# Reshaping an antibody Fv against a YjcQ family protein

The starting design was an antibody Fv modelled against a YjcQ family protein from Faecalibaculum rodentium, possibly a single domain of it.

Target sequence: MYRKRKGSKSMAKDDYFVLVYKVLSYLYACLKKGKDVTPEMLDRHGPIFQGVPEKYYVYIFRNLIDGKYIKGPFIAEYEDKTEVWKVDESTITPEGISYLMDNSTIEKVKQFLKDIKDVVPGI

Starting design: VH: QVQLKESGPGLVAPSQSLSITCTVSGFSLTSSYVHWVRQPPGKGLEWLGIIDPQGNTLYDSALMSRLSISKDNSKSQVFLKMNSLQSTDTAMYYCASNGGSKNPYLKYWGQGTLVTVSA VL: DVLMTQTPLSLPVSLGDQASISCRSSQILQYSGGTNYLEWYLQKPGQSPKLLIYKASNRASGVPDRFSGSGSGTDFTLKISGVEAEDLGVYYCFQNFHPPPTFGGGTQLEIK

A model of the two together, with the target as the first chain:
């Protein structure tokens, strides 16, 4: 009867929720293992974001910060550019953990967690 | 007309807490960044911290364990609190802002308020 | 933290002279081909700081054209052509590009 969809139009690697849950999953893994965030993991050109447009990268962090899902980073706004400061000081909050647990079954997030175990020290 | 004005305690005993209020007019705190800067007598300017339109903060790393910035948008007030004062915290304290501009520079400054920490 | 080094620390001049103040940052203050986020402030005796120059070379509103800023990357200069008595005070460079924002140590402009 109903068409079967894996999400509406398939979950692209740059889908909003995929990126958010990859960030939160990575931060939660760092927290549980007592490991520092690796700056390369959260860089716009790193494994999570893979070079998404700068405005979208900033949008993701803006929502994470303003939604209180993470602490540490700060958004600095300029006339011609917006920057995310202190990205490597990101820490997931209890609100972020709760949000992640409600949505932890996203398949792209599960695959990402498997993939990073060999790349990030101590995860 | 854009204005910022600091109001603080003047004289504070060591180990006590400092509270300073920056009252702004002519722009909205919901669209602006406010910085705190201090200047010890006869010395240079020292950046302390910043609060964004949404209330997110960033502090000087050496002071962050003792420093808190908050605001009340409806009262147009930004607050600086610093705990465990020492004589080295004696300074003129300024608030400064971009005034809601997209440019990050500190166009508008308060007159400053002198805080003296004396034993 | 980004270190902002100003030279000289004290600059005595005669009225009408040209003054030149250097600011050097320990890190680059621009993206490739982008804006240099370097500012200059003047603090006159007994007053709050006042913005003079933003984006390394743009004069703020109301600032006389005898003030000019230049430089890029890590090396920046403020020049004052024809120094006037009202220019007395301390000049600070400031970067707001790398966290935390940082001031230079200041340059005292003194009239001889």
């Amino acid at each position: 009867m109903y068409r079967k969809r894996k999400g509406s139009k398939s979950m692209a690697k740059d889908d909003y929720f995929v990126l958010v849950y990859k960030v939160l999953s990575y931060l939660y893994a760092c927290l549980k293992k007592g490991k520092d965030v690796t700056p390369e993991m959260l860089d716009r050109h790193g494994p999570i974001f893979q070079g998404v447009p700068e405005k979208y990268y900033v949008y993701i962090f803006r929502n994470l910060i303003d939604g209180k899902y993470i602490k540490g980073p700060f958004i600095a706004e300029y006339e011609d550019k917006t920057e995310v400061w202190k990205v490597d000081e990101s820490t997931i909050t209890p609100e972020g953990i709760s949000y992640l647990m409600d949505n932890s079954t996203i398949e792209k997030v599960k695959q990402f967690l498997k993939d990073i175990k060999d790349v990030v020290p101590g995860i | 007309q854009v204005q910022l004005k600091e109001s603080g305690p003047g004289l504070v005993a060591p180990s006590q807490s400092l509270s300073i209020t920056c009252t702004v007019s002519g722009f909205s705190l919901t669209s602006s960044y406010v910085h705190w800067v201090r200047q010890p007598p006869g010395k240079g300017l020292e950046w302390l911290g910043i609060i964004d339109p949404q209330g997110n903060t960033l502090y000087d790393s050496a002071l962050m364990s003792r420093l808190s910035i908050s605001k009340d948008n409806s009262k147009s007030q930004v607050f600086l609190k610093m705990n465990s004062l020492q004589s080295t915290d004696t300074a003129m304290y300024y608030c400064a802002s971009n005034g809601g501009s997209k440019n990050p520079y500190l166009k508008y400054w308060g007159q400053g308020t002198l805080v003296t920490v004396s034993a | 933290d980004v270190l902002m080094t100003q030279t000289p620390l004290s600059l005595p001049v005669s009225l009408g002279d040209q003054a030149s103040i250097s600011c050097r940052s320990s890190q680059i203050l621009q993206y490739s081909g982008g804006t240099n986020y370097l500012e200059w402030y003047l603090q006159k005796p007994g007053q709050s700081p006042k913005l003079l120059i933003y984006k390394a070379s743009n004069r703020a509103s109301g600032v006389p054209d005898r003030f000019s800023g230049s430089g890029s990357g890590t090396d920046f200069t403020l020049k004052i052509s024809g120094v006037e008595a009202e220019d007395l005070g301390v000049y600070y460079c400031f970067q707001n590009f790398h966290p935390p924002p940082t001031f230079g140590g200041g340059t005292q402009l003194e009239i001889k």

The prefixes H: and L: mark the antibody's heavy and light chains, and unprefixed residues belong to the target. Numbering runs sequentially along each chain rather than following an antibody scheme.

The Fv sat across the target's strands and the loop between them. H:Tyr33, H:Ile50, H:Asp52 and H:Leu58 gathered around Phe74, while H:Gln54 and H:Asn56 reached a helix at Asp66. CDR-H3 lay against Tyr78 and Glu79. The light chain met the acidic Glu79, Asp80 and Glu83, and its CDR-L3 rested on Tyr78, Trp85 and Lys86.

All structures and binding changes described here came from computation, with nothing measured in a lab. Each candidate was built from, and compared with, the best design so far, called the baseline.

## H:Leu58Phe

After H:Leu58Phe, the binder was predicted to bind tighter. This CDR-H2 position lay against Phe74, Trp85 and Lys86 both before and after. Phenylalanine reaches farther than leucine and may have filled this largely hydrophobic patch better. H:Lys102 also gained contact with Glu77, although L:Tyr31 lost Glu83 and L:Phe97 lost its backbone hydrogen bond to Trp85. The candidate became the baseline.

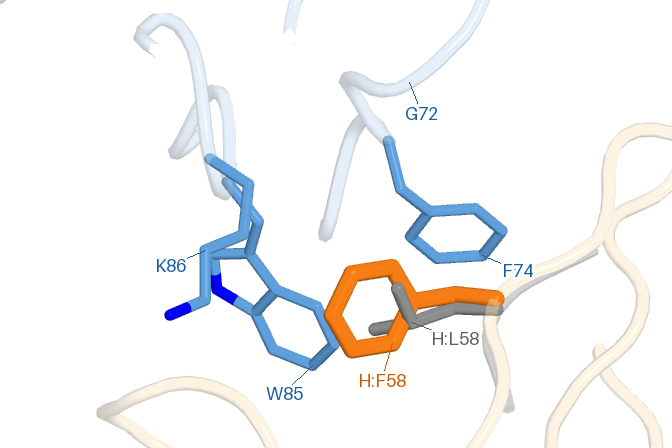
H:Leu58Phe beside Phe74, Trp85 and Lys86, with the old side chain in gray, the new one in orange and target residues in blue. Only one of the repeated predictions is pictured each time, with dashes for its possible hydrogen bonds; the discussion ignores those that don't recur across predictions.

## H:Tyr33Phe

With H:Tyr33Phe, predicted engagement fell far below the baseline. In CDR-H1, the tyrosine had leaned on Phe74 and hydrogen-bonded to the backbone of Ile75. Phenylalanine keeps the ring but lacks the hydroxyl, which suggests that this bond was an important anchor. The candidate could not be placed reliably on the target, and tyrosine stayed.

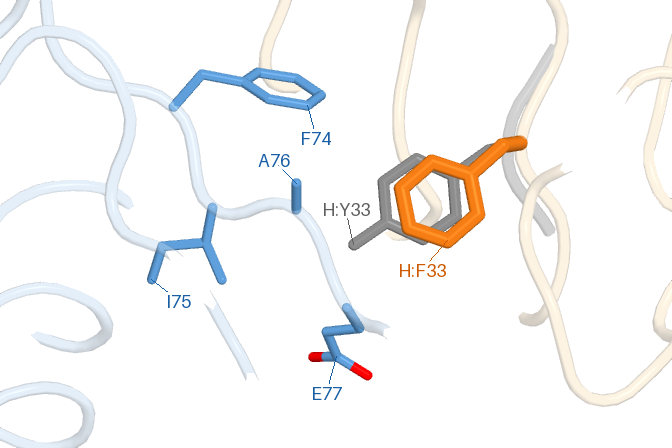
H:Tyr33Phe overlaid on the baseline's pose, near Phe74, Ile75, Ala76 and Glu77.

## H:Tyr105Arg

H:Tyr105Arg left predicted binding essentially as it was. The CDR-H3 tyrosine had made no consistent contact with the target, whereas arginine formed a salt bridge with Glu79. Exposed ion pairs often gain little because they give up favorable contact with water, which may have applied here. The change was not kept.

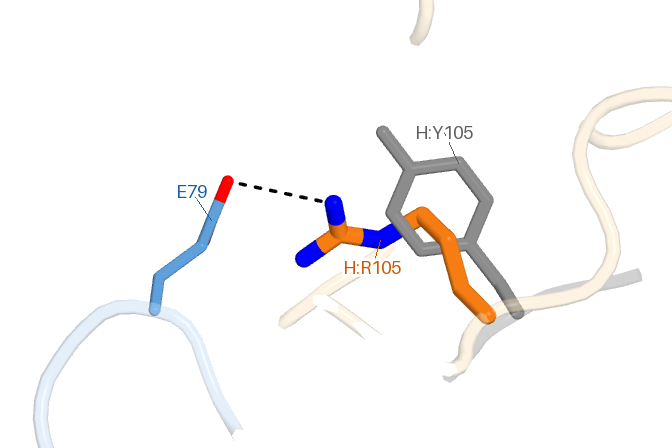
H:Tyr105Arg shown with Glu79.

## H:Gln54Asp

After H:Gln54Asp, the binder was expected to bind much more loosely. The neutral CDR-H2 glutamine had rested against Asp66. Aspartate probably brought a repelling charge to a spot already close to both Asp66 and H:Asp52. No dependable pose emerged, and the change was dropped.

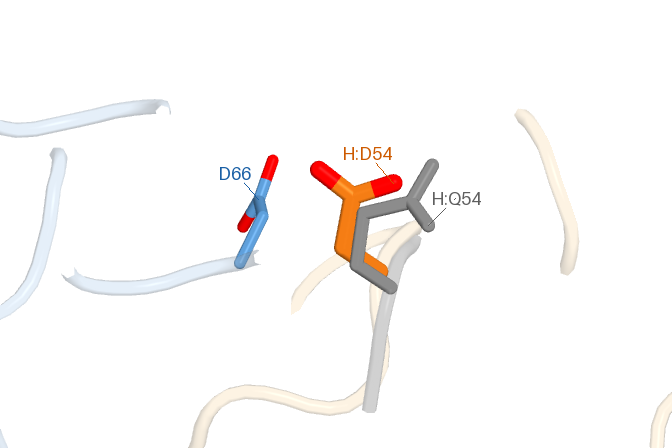
H:Gln54Asp superimposed on the baseline's pose, next to Asp66.

## H:Pro104Ile

The modelled effect of H:Pro104Ile was improved engagement. In CDR-H3, proline had touched Tyr78. Isoleucine instead nestled against Glu77 and Trp85, and its backbone hydrogen-bonded to the backbone of Glu77. Proline lacks an amide hydrogen, so replacing it plausibly let the loop pair with the target's strand while adding hydrophobic contact. H:Tyr33 also reached Glu77, and H:Lys102 shifted from Glu77 to Glu79. This change joined H:Leu58Phe in the baseline.

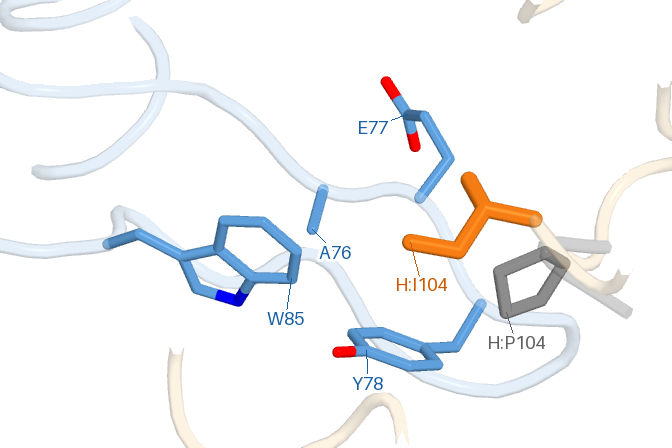
H:Pro104Ile among Ala76, Glu77, Tyr78 and Trp85.

## L:Pro99Trp

What L:Pro99Trp did was sharply reduce predicted binding. Tryptophan met Trp85 and Lys86 just as proline had, and L:Lys55 gained packing against Glu79, so the contacts did not explain the drop. Proline's rigidity may have shaped CDR-L3, or the indole may have been too bulky. Proline was retained.

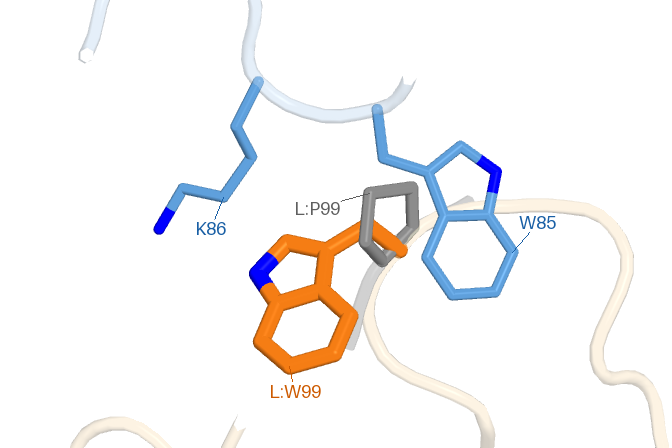
L:Pro99Trp alongside Trp85 and Lys86.

## H:Phe58Pro

After H:Phe58Pro, predicted binding was far weaker. Phenylalanine had spanned Phe74, Trp85 and Lys86, but the candidate found no convincing position on the target. Proline likely fell short of that patch and may also have distorted the antibody's own backbone. The baseline stood.

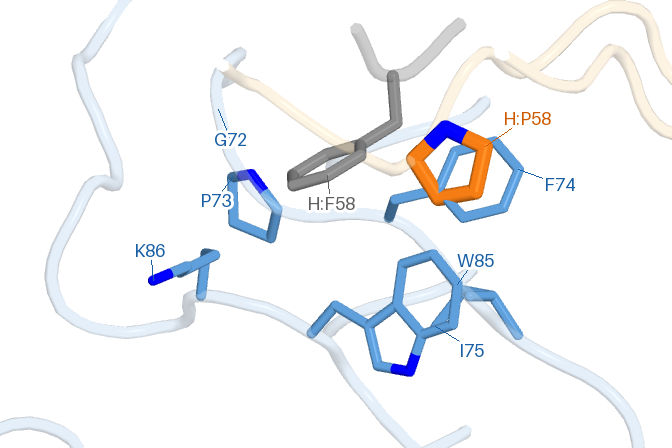
H:Phe58Pro laid over the baseline's pose, near Phe74, Trp85 and Lys86.

## L:Tyr31Ile

For L:Tyr31Ile, computed engagement was comparable to the baseline. Both side chains touched Lys81 from CDR-L1. L:Phe97 picked up Tyr78 and Glu83, while L:Tyr37 lost Lys81. Apparently the contact at this position needed neither a ring nor a hydroxyl. The change was not carried forward.

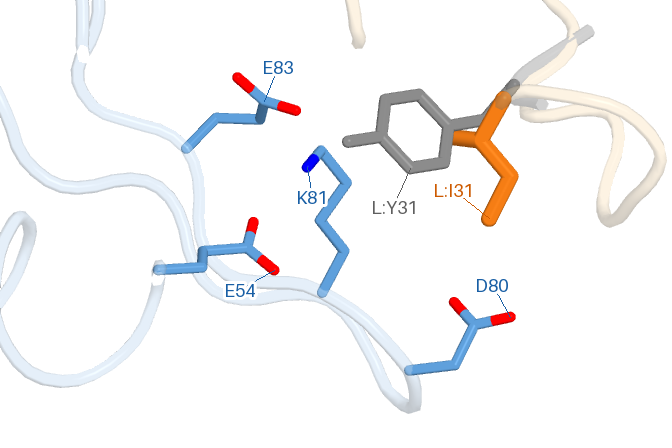
L:Tyr31Ile with Asp80, Lys81 and Glu83.

## H:Phe58Trp

H:Phe58Trp cut predicted binding steeply. Tryptophan kept phenylalanine's contacts with Phe74, Trp85 and Lys86 and added a hydrogen bond to the backbone of Gly72. H:Asn103 also engaged Tyr78 and Glu79. These gains left the result unexplained, though the larger, rigid ring may have fitted awkwardly. The change was discarded.

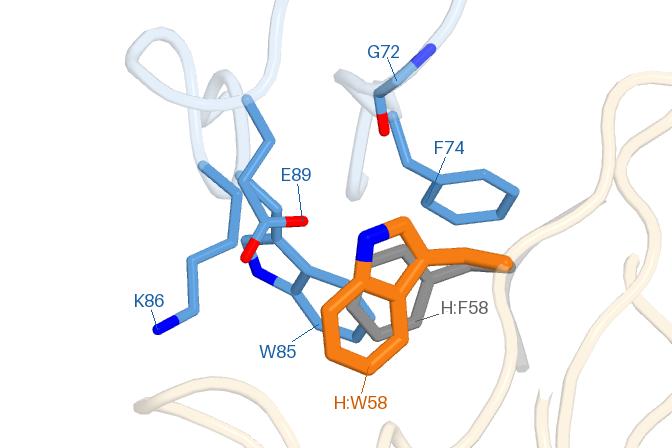
H:Phe58Trp amid Gly72, Phe74, Trp85 and Lys86.

## H:Phe58Met

After H:Phe58Met, the binder was predicted to bind about as before. Methionine covered the same patch of Phe74, Trp85 and Lys86. H:Asn103 hydrogen-bonded to the backbone of Glu79, and L:Phe97 regained its bond to Trp85. Taken with leucine, proline and tryptophan, this suggested that hydrophobic reach without excess bulk mattered more than aromaticity. Phenylalanine remained in the baseline.

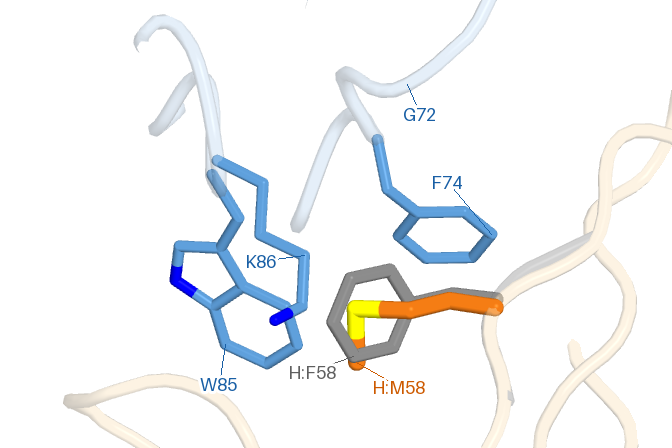
H:Phe58Met against Phe74, Trp85 and Lys86.

## H:Asn103Pro

The predicted effect of H:Asn103Pro was reduced engagement. The CDR-H3 asparagine had only grazed Glu77, Tyr78 and Glu79, whereas proline pressed against Ala76 and Glu77. H:Ile104 gained Tyr78 and H:Tyr105 hydrogen-bonded to Glu79, but H:Tyr33 and H:Ile104 both lost Glu77, including the backbone pairing. Proline probably bent the loop away from that arrangement. Asparagine stayed.

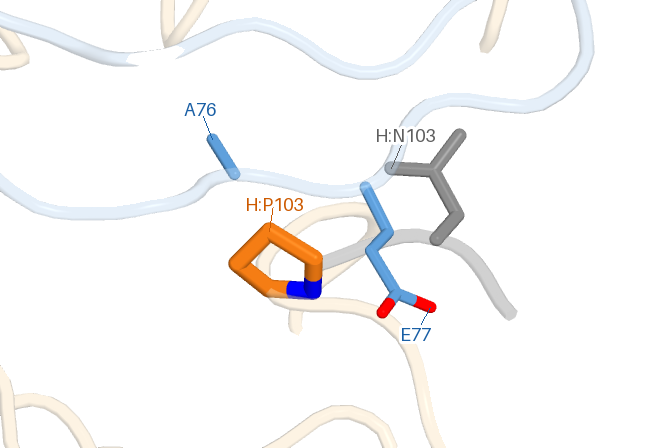
H:Asn103Pro near Ala76 and Glu77, with the baseline binder overlaid on the candidate's pose.

## H:Asn56Ser

What H:Asn56Ser did was weaken modelled binding. In CDR-H2, asparagine had lain against Ile65 and Phe74 and hydrogen-bonded to Asp66. The shorter serine merely brushed these residues and Arg62. H:Gln54 gained a hydrogen bond to Arg62 and H:Asp52 no longer sat close to Asp66, but this apparently did not make up for the lost grip. The change was set aside.

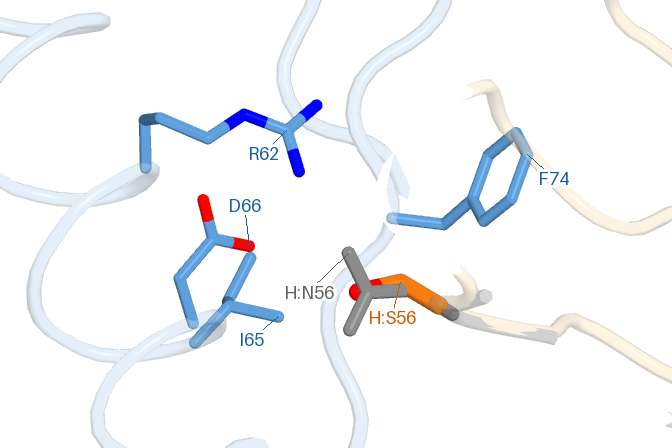
H:Asn56Ser facing Arg62, Ile65, Asp66 and Phe74.

## L:Tyr37Arg

After L:Tyr37Arg, the binder was expected to bind tighter. The CDR-L1 tyrosine had touched Tyr78 and Lys81 and hydrogen-bonded to Asp80. Arginine gave up Lys81 but kept Tyr78 and formed a salt bridge with Asp80, a pairing that likely suited this acidic loop. H:Asn103 and H:Ile104 also settled against Tyr78, and H:Tyr33 bonded to the backbone of Glu77, while H:Lys102 and H:Ile104 lost packing on Glu79 and Glu77, respectively. The change entered the baseline.

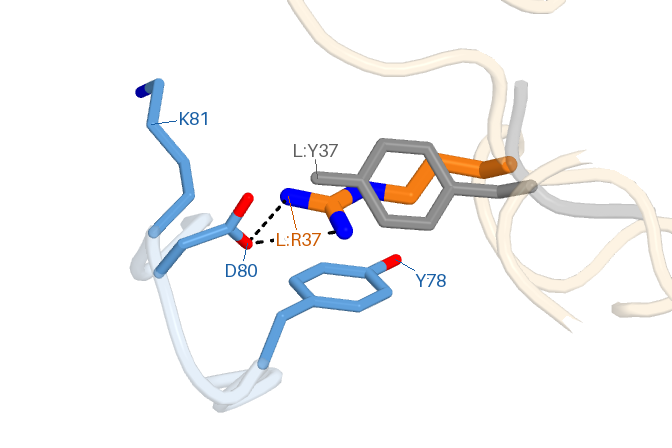
L:Tyr37Arg beside Tyr78, Asp80 and Lys81.

## H:Asp52Asn

With H:Asp52Asn, computed engagement dropped far below the baseline. The CDR-H2 aspartate had touched Phe74 while sitting near the like-charged Asp66. Asparagine removed that charge, kept Phe74 and hydrogen-bonded to the backbone of Ile75. However, H:Gln54 lost Asp66, and H:Asn56 lost both Ile65 and its bond to Asp66. New contacts from H:Tyr33 to Ala76 and H:Thr57 to Lys86 evidently did not compensate. The aspartate may have held CDR-H2 in shape against the helix, and it was retained.

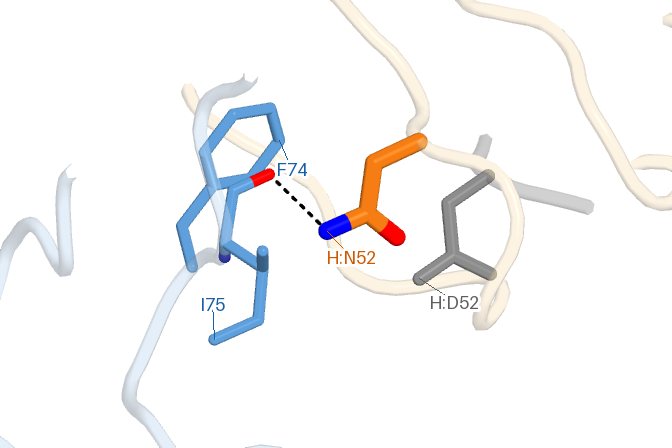
H:Asp52Asn next to Phe74 and Ile75.

## The final design and the target's preferences

The best design was H:Leu58Phe + H:Pro104Ile + L:Tyr37Arg. It was predicted to bind far better than the start, with a confidently modelled interface.

Final design: VH: QVQLKESGPGLVAPSQSLSITCTVSGFSLTSSYVHWVRQPPGKGLEWLGIIDPQGNTFYDSALMSRLSISKDNSKSQVFLKMNSLQSTDTAMYYCASNGGSKNIYLKYWGQGTLVTVSA VL: DVLMTQTPLSLPVSLGDQASISCRSSQILQYSGGTNRLEWYLQKPGQSPKLLIYKASNRASGVPDRFSGSGSGTDFTLKISGVEAEDLGVYYCFQNFHPPPTFGGGTQLEIK

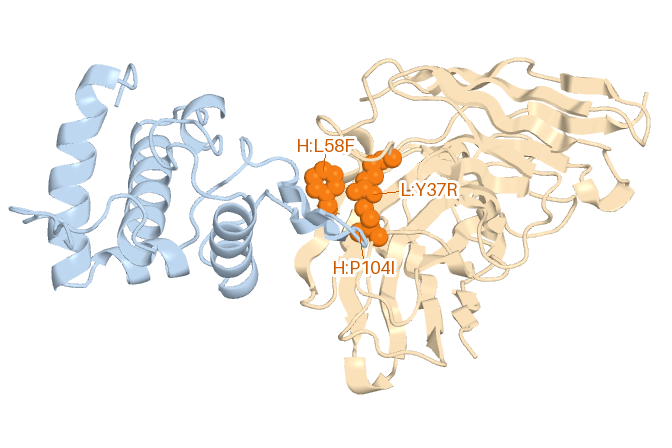
The final complex, with the target in pale blue, the binder in pale orange and the side chains changed by H:Leu58Phe + H:Pro104Ile + L:Tyr37Arg as orange spheres.

The predictions favored covering Phe74 and Trp85 with a well-sized hydrophobic side chain, phenylalanine or methionine, at H:58. They favored hydrogen bonds to the target's strand backbone, from the hydroxyl of H:Tyr33 and the main chain of the hydrophobic H:Ile104. At the acidic loop they preferred arginine at L:37, touching Tyr78 and pairing with Asp80, while arginine at H:105 added no clear benefit. Near Asp66 they favored neutral, polar H:Gln54 and H:Asn56, together with the charged H:Asp52. L:31 accepted either tyrosine or isoleucine.

The predictions argued against tryptophan at H:58 or in place of L:Pro99, proline at H:58 or H:103, and an acid at H:54. They also disfavored removing the hydroxyl at H:33, shortening H:56 to serine, and neutralizing H:Asp52 with asparagine.